# Shaping a nanobody against a DtxR family repressor

An exposed valine sits at the heart of this largely helical site on an iron (metal) dependent repressor of the DtxR family from Pseudobutyrivibrio. No binding experiments underlie what follows: structures and outcomes alike are predictions.

Target: MNKASEDYIKNIYILKQDKAHLHSVDLAKELGLSRASVSRAMSNLRKDNIIVMKEDGEIEFTIKGQKIAEVIIDKYVTLTGFLQDVAGVDEETAKEDACKIEHYISDDTYAGIKQFIIAHPEL

Starting nanobody: QVQLVESGGGLVQPGGSLRLSCAASRSLFIFYAMGWYRQAPGKERESVASHKGGGNTEYADSVKGRFTISRDNAKNTVYLQMNSLKPEDTAVYYCTTEGYFGLRPSWGQGTQVTVSS

Numbering is sequential along each chain, not by an antibody scheme, and residues are the binder's unless labelled as the target's. Initially, CDR1 lies across that valine, target V77, while CDR2 meets target Q17 and CDR3 reaches target D74. Each candidate is compared with the parent sequence, the best design so far.

## Candidate 1

Is the binder worse after G53R/Y100F? Yes, it is predicted to bind worse. G53 in CDR2 only grazes target Q17, and Y100 in CDR3 has no stable partner. The candidate cannot be placed reliably, leaving the cause open.

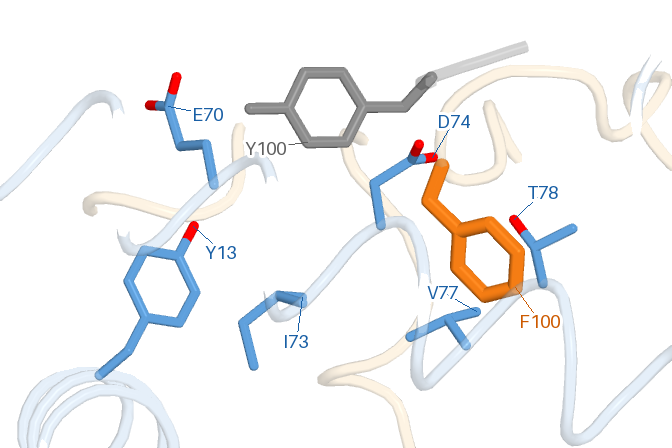
Y100F overlaid on the parent pose, with the old side chain gray, the new orange, and target residues including E70 and D74 blue. Dashes in these pictures mark polar contacts in a single prediction; only those that persist from model to model count as bonds in the text.

## Candidate 2

How should S27E/Y100T affect complex formation? It is predicted to be disfavoured. S27 in CDR1 hydrogen-bonds to target E91 and K95. Glutamate might repel the former, but with two substitutions and no dependable pose, that is conjecture.

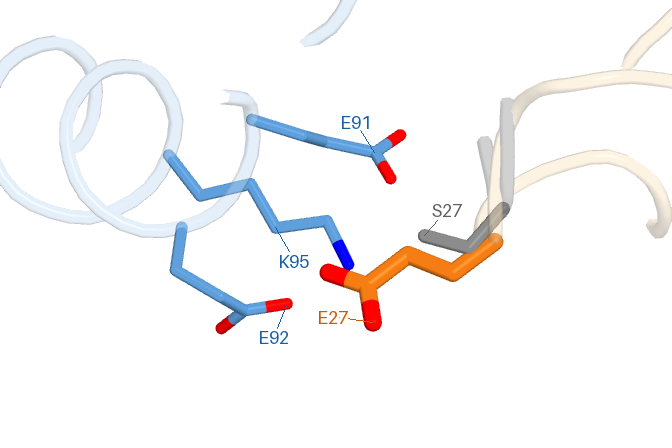
S27E overlaid on the parent pose, beside target E91, E92 and K95.

## Candidate 3

What is the net effect of S27Y/L103T? A predicted loss in binding. A bulky ring replaces the hydrogen-bonding serine, while threonine replaces a CDR3 leucine that skims target I117. The resulting pose is too uncertain to implicate either.

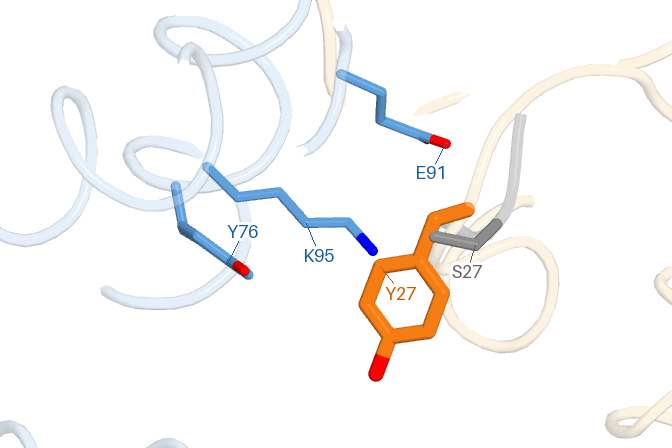
S27Y overlaid on the parent pose, near target Y76, E91 and K95.

## Candidate 4

What does S27Y/F31V/Y100I do to binding? It weakens predicted binding, and no convincing pose emerges. In the parent sequence, F31 in CDR1 rests against target Y13, I14, Q17, I73 and V77. Valine is smaller, but its effect cannot be separated from the other substitutions.

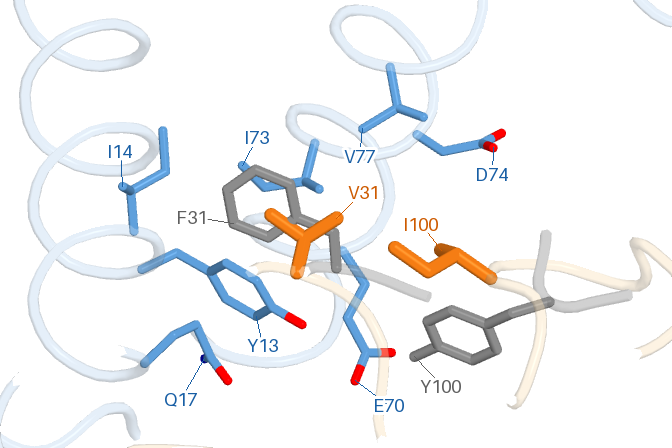
F31V/Y100I with target residues including Y13, I73 and V77.

## Candidate 5

Does G54R/L103Y/R104Y make a worse binder? Yes, modelled binding is worse. The G54 backbone in CDR2 hydrogen-bonds to target Q17, and R104 in CDR3 leans on target P121. With both loops altered and no trustworthy placement, the contacts offer no explanation.

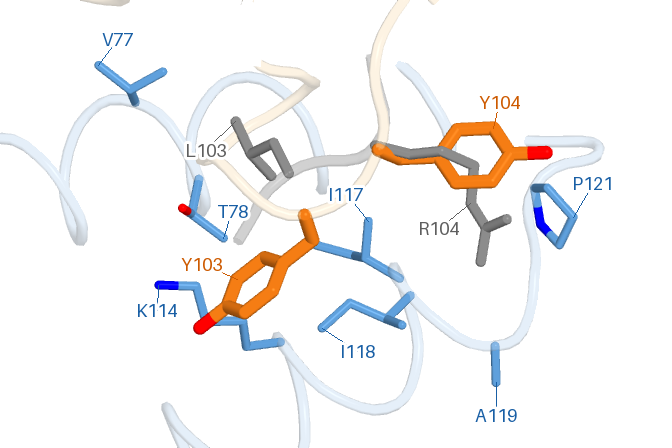
L103Y/R104Y overlaid on the parent pose, near target K114, I117 and P121.

## Candidate 6

What would you predict for complex formation with S27T? It is predicted to be essentially unaffected. Threonine retains a hydroxyl and the hydrogen bonds to target E91 and K95, adding packing against the glutamate. Contacts elsewhere come and go, and the parent sequence stays.

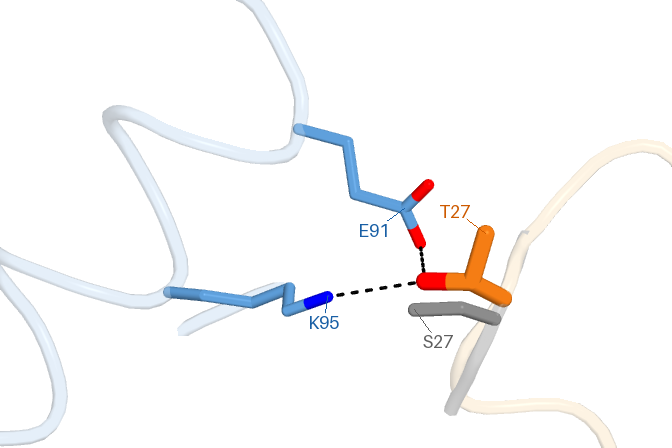
S27T beside target E91 and K95.

## Candidate 7

What is the net result of R26T/I30L/L103P? A predicted gain in binding. In CDR1, T26 exchanges arginine's salt bridge with target D85 for a hydrogen bond to target E91. L30 settles against target I14 and Q17, and P103 against target I117, where their predecessors made only glancing contact. Closer nonpolar packing may help, though no substitution is isolated. All three carry forward.

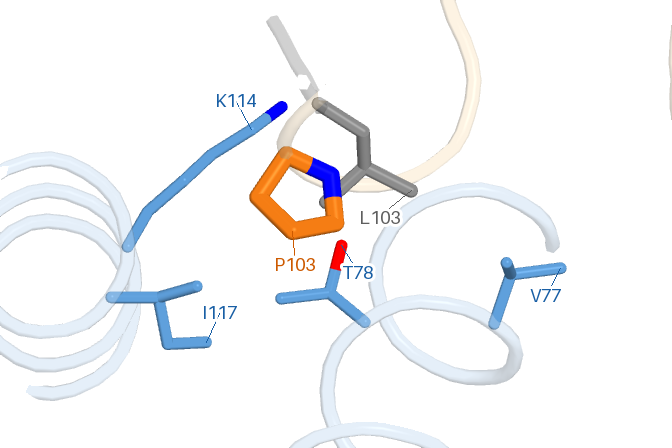
L103P with target V77, T78, K114 and I117.

## Candidate 8

What does F31H do to binding? It greatly weakens predicted binding. F31 now sits among target Y13, I14, I73, Y76 and V77. Histidine yields no reliable pose, suggesting that its polar ring suits this hydrophobic patch poorly.

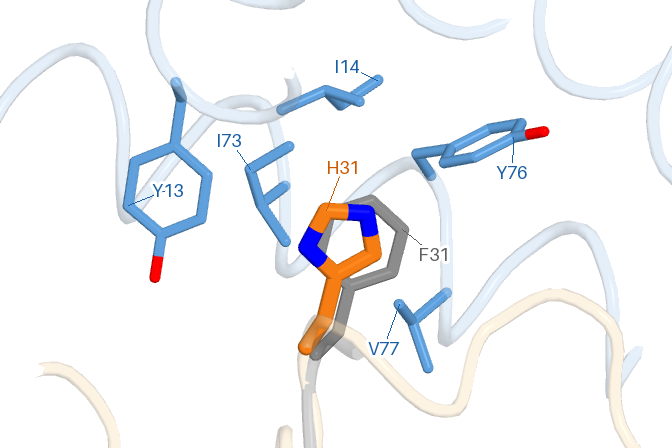
F31H overlaid on the parent pose, among target Y13, I14, I73, Y76 and V77.

## Candidate 9

Is L28I/Y100R/F101K worse than the parent sequence? Yes, it is predicted to bind far worse. L28 in CDR1 nestles against target Y76, V77, T80 and K95, while F101 in CDR3 covers target Y13, E70, I73, D74 and V77. Altered branching or buried charge could disturb these patches, but no dependable pose settles it.

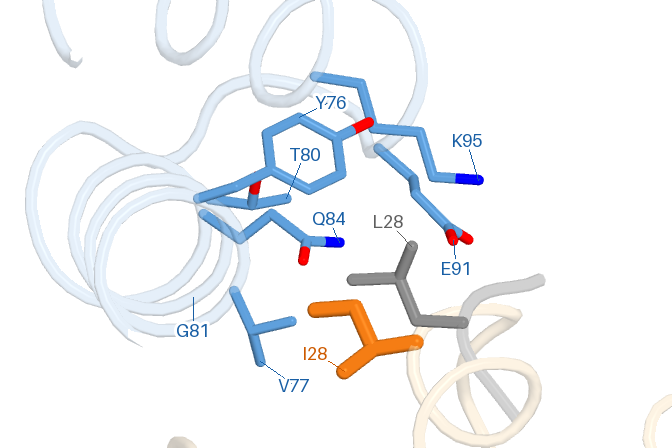
L28I with target residues including Y76, V77, T80 and K95.

## Candidate 10

How should complex formation respond to L28Q? It is predicted to be disfavoured. Glutamine hydrogen-bonds to target T80 and still touches target K95, but loses leucine's packing against target Y76 and V77. The new bond apparently cannot repay the lost hydrophobic contact.

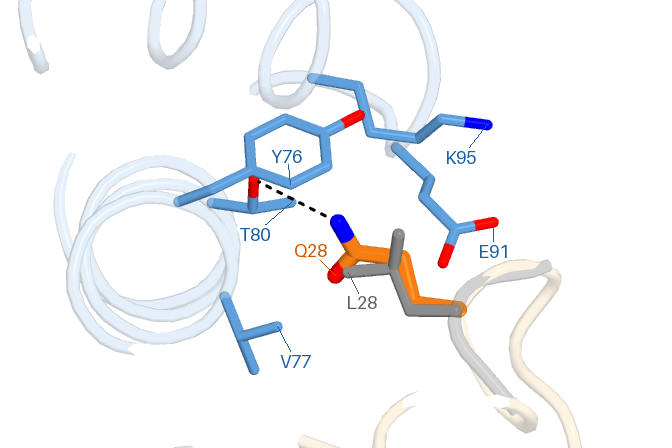
L28Q with target residues including Y76, V77 and T80.

## Candidate 11

What net effect does F101I have? A gain in computed binding. Isoleucine keeps contact with target I73, D74 and V77 while releasing target Y13 and E70. Nearby, P103 gains packing against target K114, and R104 against target I117. A more compact hydrophobe may let CDR3 seat better. F101I joins the parent sequence.

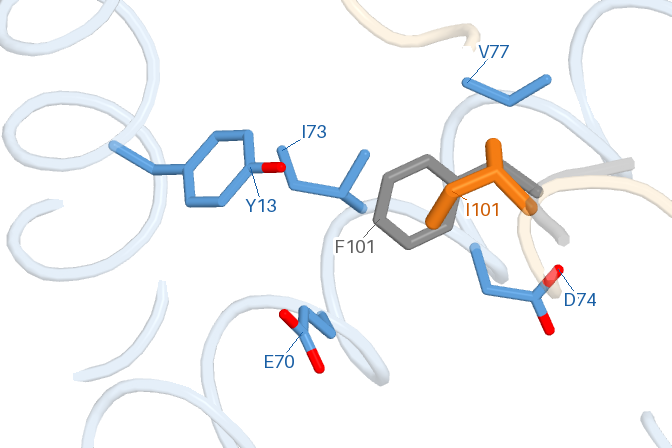
F101I with target Y13, E70, I73, D74 and V77.

## Candidate 12

What does S27D do to binding? Nothing notable; predicted binding holds steady. The backbone hydrogen bond to target E91 survives, but serine's side-chain bonds vanish and a negative charge approaches that glutamate. Those side-chain bonds therefore seem dispensable. The parent sequence keeps serine.

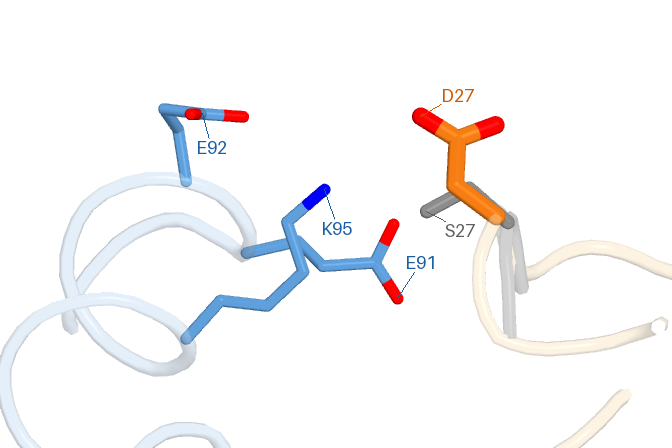
S27D beside target E91, E92 and K95.

## Candidate 13

Is the binder worse after G54H/G102N/R104K? Yes, it is expected to bind far worse. H54 engages target Y13 and Q17, and K104 leaves target I117 for contacts including a salt bridge with target D85. However, N102 loses glycine's backbone hydrogen bond to target D74, and I101 leaves target I73. Disturbing CDR3 may outweigh the gains.

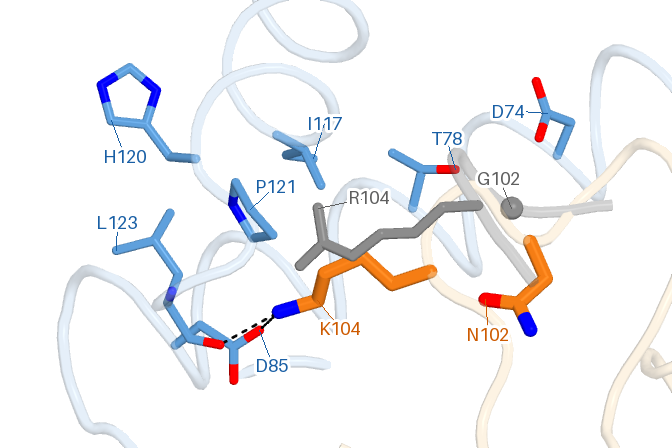
G102N/R104K with target residues including D74, D85 and I117.

## Candidate 14

What do you expect of complex formation with L28M/P103T? It is predicted to be disfavoured. Methionine keeps leucine's partners. Proline lies against target T78, K114 and I117, whereas threonine merely brushes the first, and the G102 bond to target D74 disappears. This points toward P103T without isolating it.

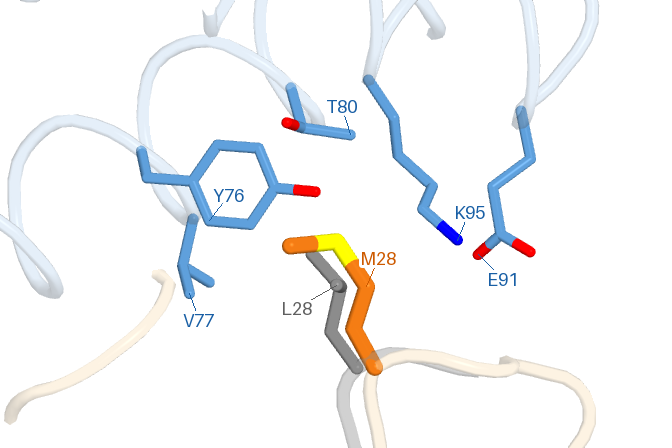
L28M with target residues including Y76, V77, T80 and K95.

## Candidate 15

What is the net effect of S27V/P103Y? A predicted loss in binding. V27 keeps its backbone bond to target E91 but lacks a hydroxyl. Y103 reaches further than proline, to target G81, F82 and D85, while I101 loses target V77 and framework Q1 loses its backbone bond to target D85. The large ring may displace its neighbours.

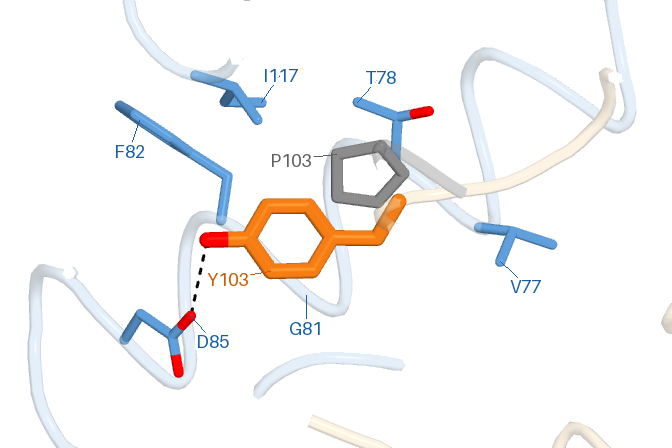
P103Y, with the parent overlaid on the new pose, near target T78, F82, D85 and I117.

## Candidate 16

What does G102Q do to binding? It weakens modelled binding. The backbone hydrogen bond to target D74 goes, glutamine finds no lasting partner, and I101 loses target I73 and D74. This echoes G102N, suggesting that the loop needs glycine's small size or backbone freedom.

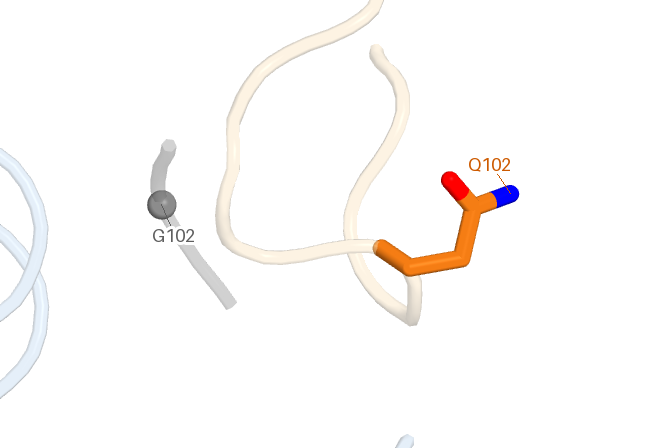
G102Q, with the parent overlaid on the new pose and no target residue near enough to draw.

## Candidate 17

Does F31V/E98L make a worse binder? No, it is predicted to bind better. V31 retains target Y13 and I73 but gives up target I14, Y76 and V77. Position 98 in CDR3 has no consistent target partner before or after, so contacts do not explain the gain. F31V also appeared in candidate 4, so its companions and background seem to matter. Both substitutions carry forward.

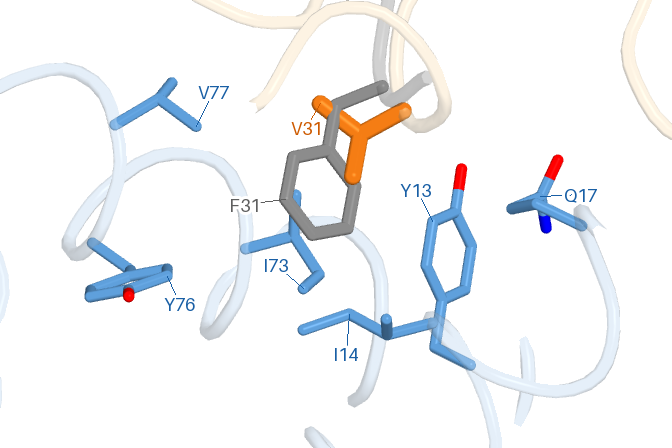
F31V with target residues including Y13, I14, I73 and V77.

## Candidate 18

How should L28W/L30T/V31K affect complex formation? It is predicted to be strongly disfavoured, with no credible pose. Tryptophan may crowd target Y76 and T80, threonine offers less surface to target I14, and lysine brings charge toward target Y13 and I73. Any could contribute.

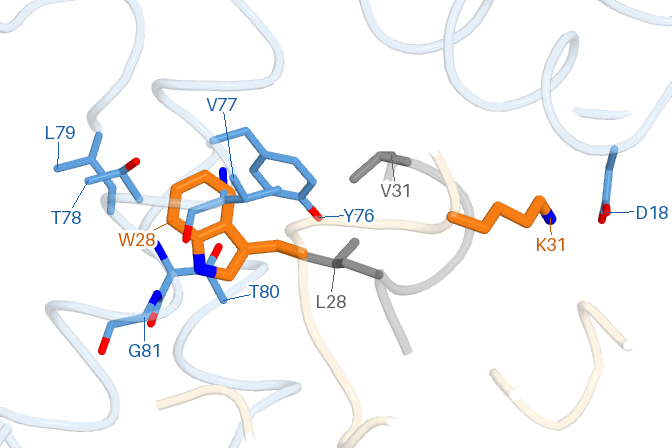
L28W/V31K overlaid on the parent pose, near target D18, Y76, V77 and T80.

## Candidate 19

What is the net result of Y100E? A predicted gain in binding. Tyrosine only skims target D74 and K114, and glutamate just grazes the aspartate, so direct contacts explain little. The benefit may be indirect: Q1 gains packing against target I117, while R104 meets target P121 and hydrogen-bonds to the backbone of target H120. Y100E is kept.

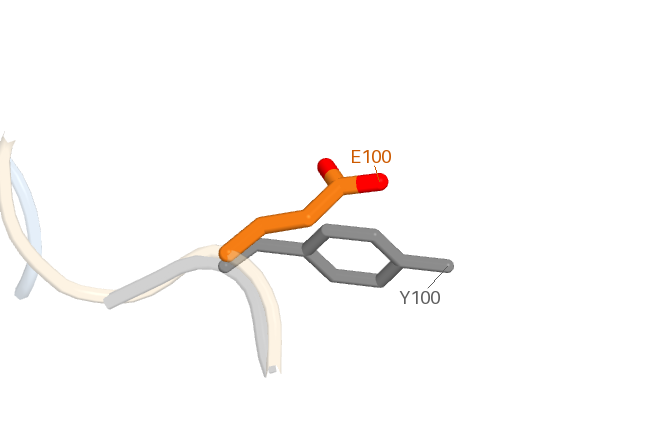
Y100E, with no target residue near enough to draw.

## What this target wants

The best design carries R26T/I30L/F31V/E98L/Y100E/F101I/L103P. It is predicted to bind far better than the start, with a confidently modelled interface.

Final nanobody: QVQLVESGGGLVQPGGSLRLSCAASTSLFLVYAMGWYRQAPGKERESVASHKGGGNTEYADSVKGRFTISRDNAKNTVYLQMNSLKPEDTAVYYCTTLGEIGPRPSWGQGTQVTVSS

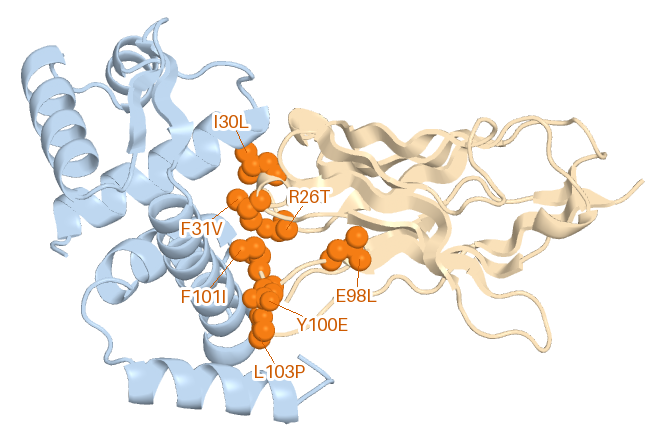
The final complex, with the target pale blue, the binder pale orange and side chains differing from the start as orange spheres.

The predictions favour a hydrophobic centre of modestly sized side chains: L28 against target Y76, V77 and T80, V31 against target Y13 and I73, and I101 against target I73 and V77. Next along CDR3, they favour G102, whose backbone bonds to target D74, and P103 against target T78 and I117.

At the polar rim, T26 and S27 bond to target E91, with threonine or aspartate tolerated at 27. L30 rests on target Q17, and R104 bonds to the backbone near the target's C-terminus. Glutamate is preferred to tyrosine at 100 despite scant contact. Support for T26, L30, V31, L98 and P103 comes only from combined substitutions.

The predictions discourage polar side chains at 28 and 31 and replacing G102. Less certainly, they discourage bulky rings at 27, 28 and 103 and positive charge at 100 and 101. Extra contacts at the rim seem a poor trade when the centre loosens.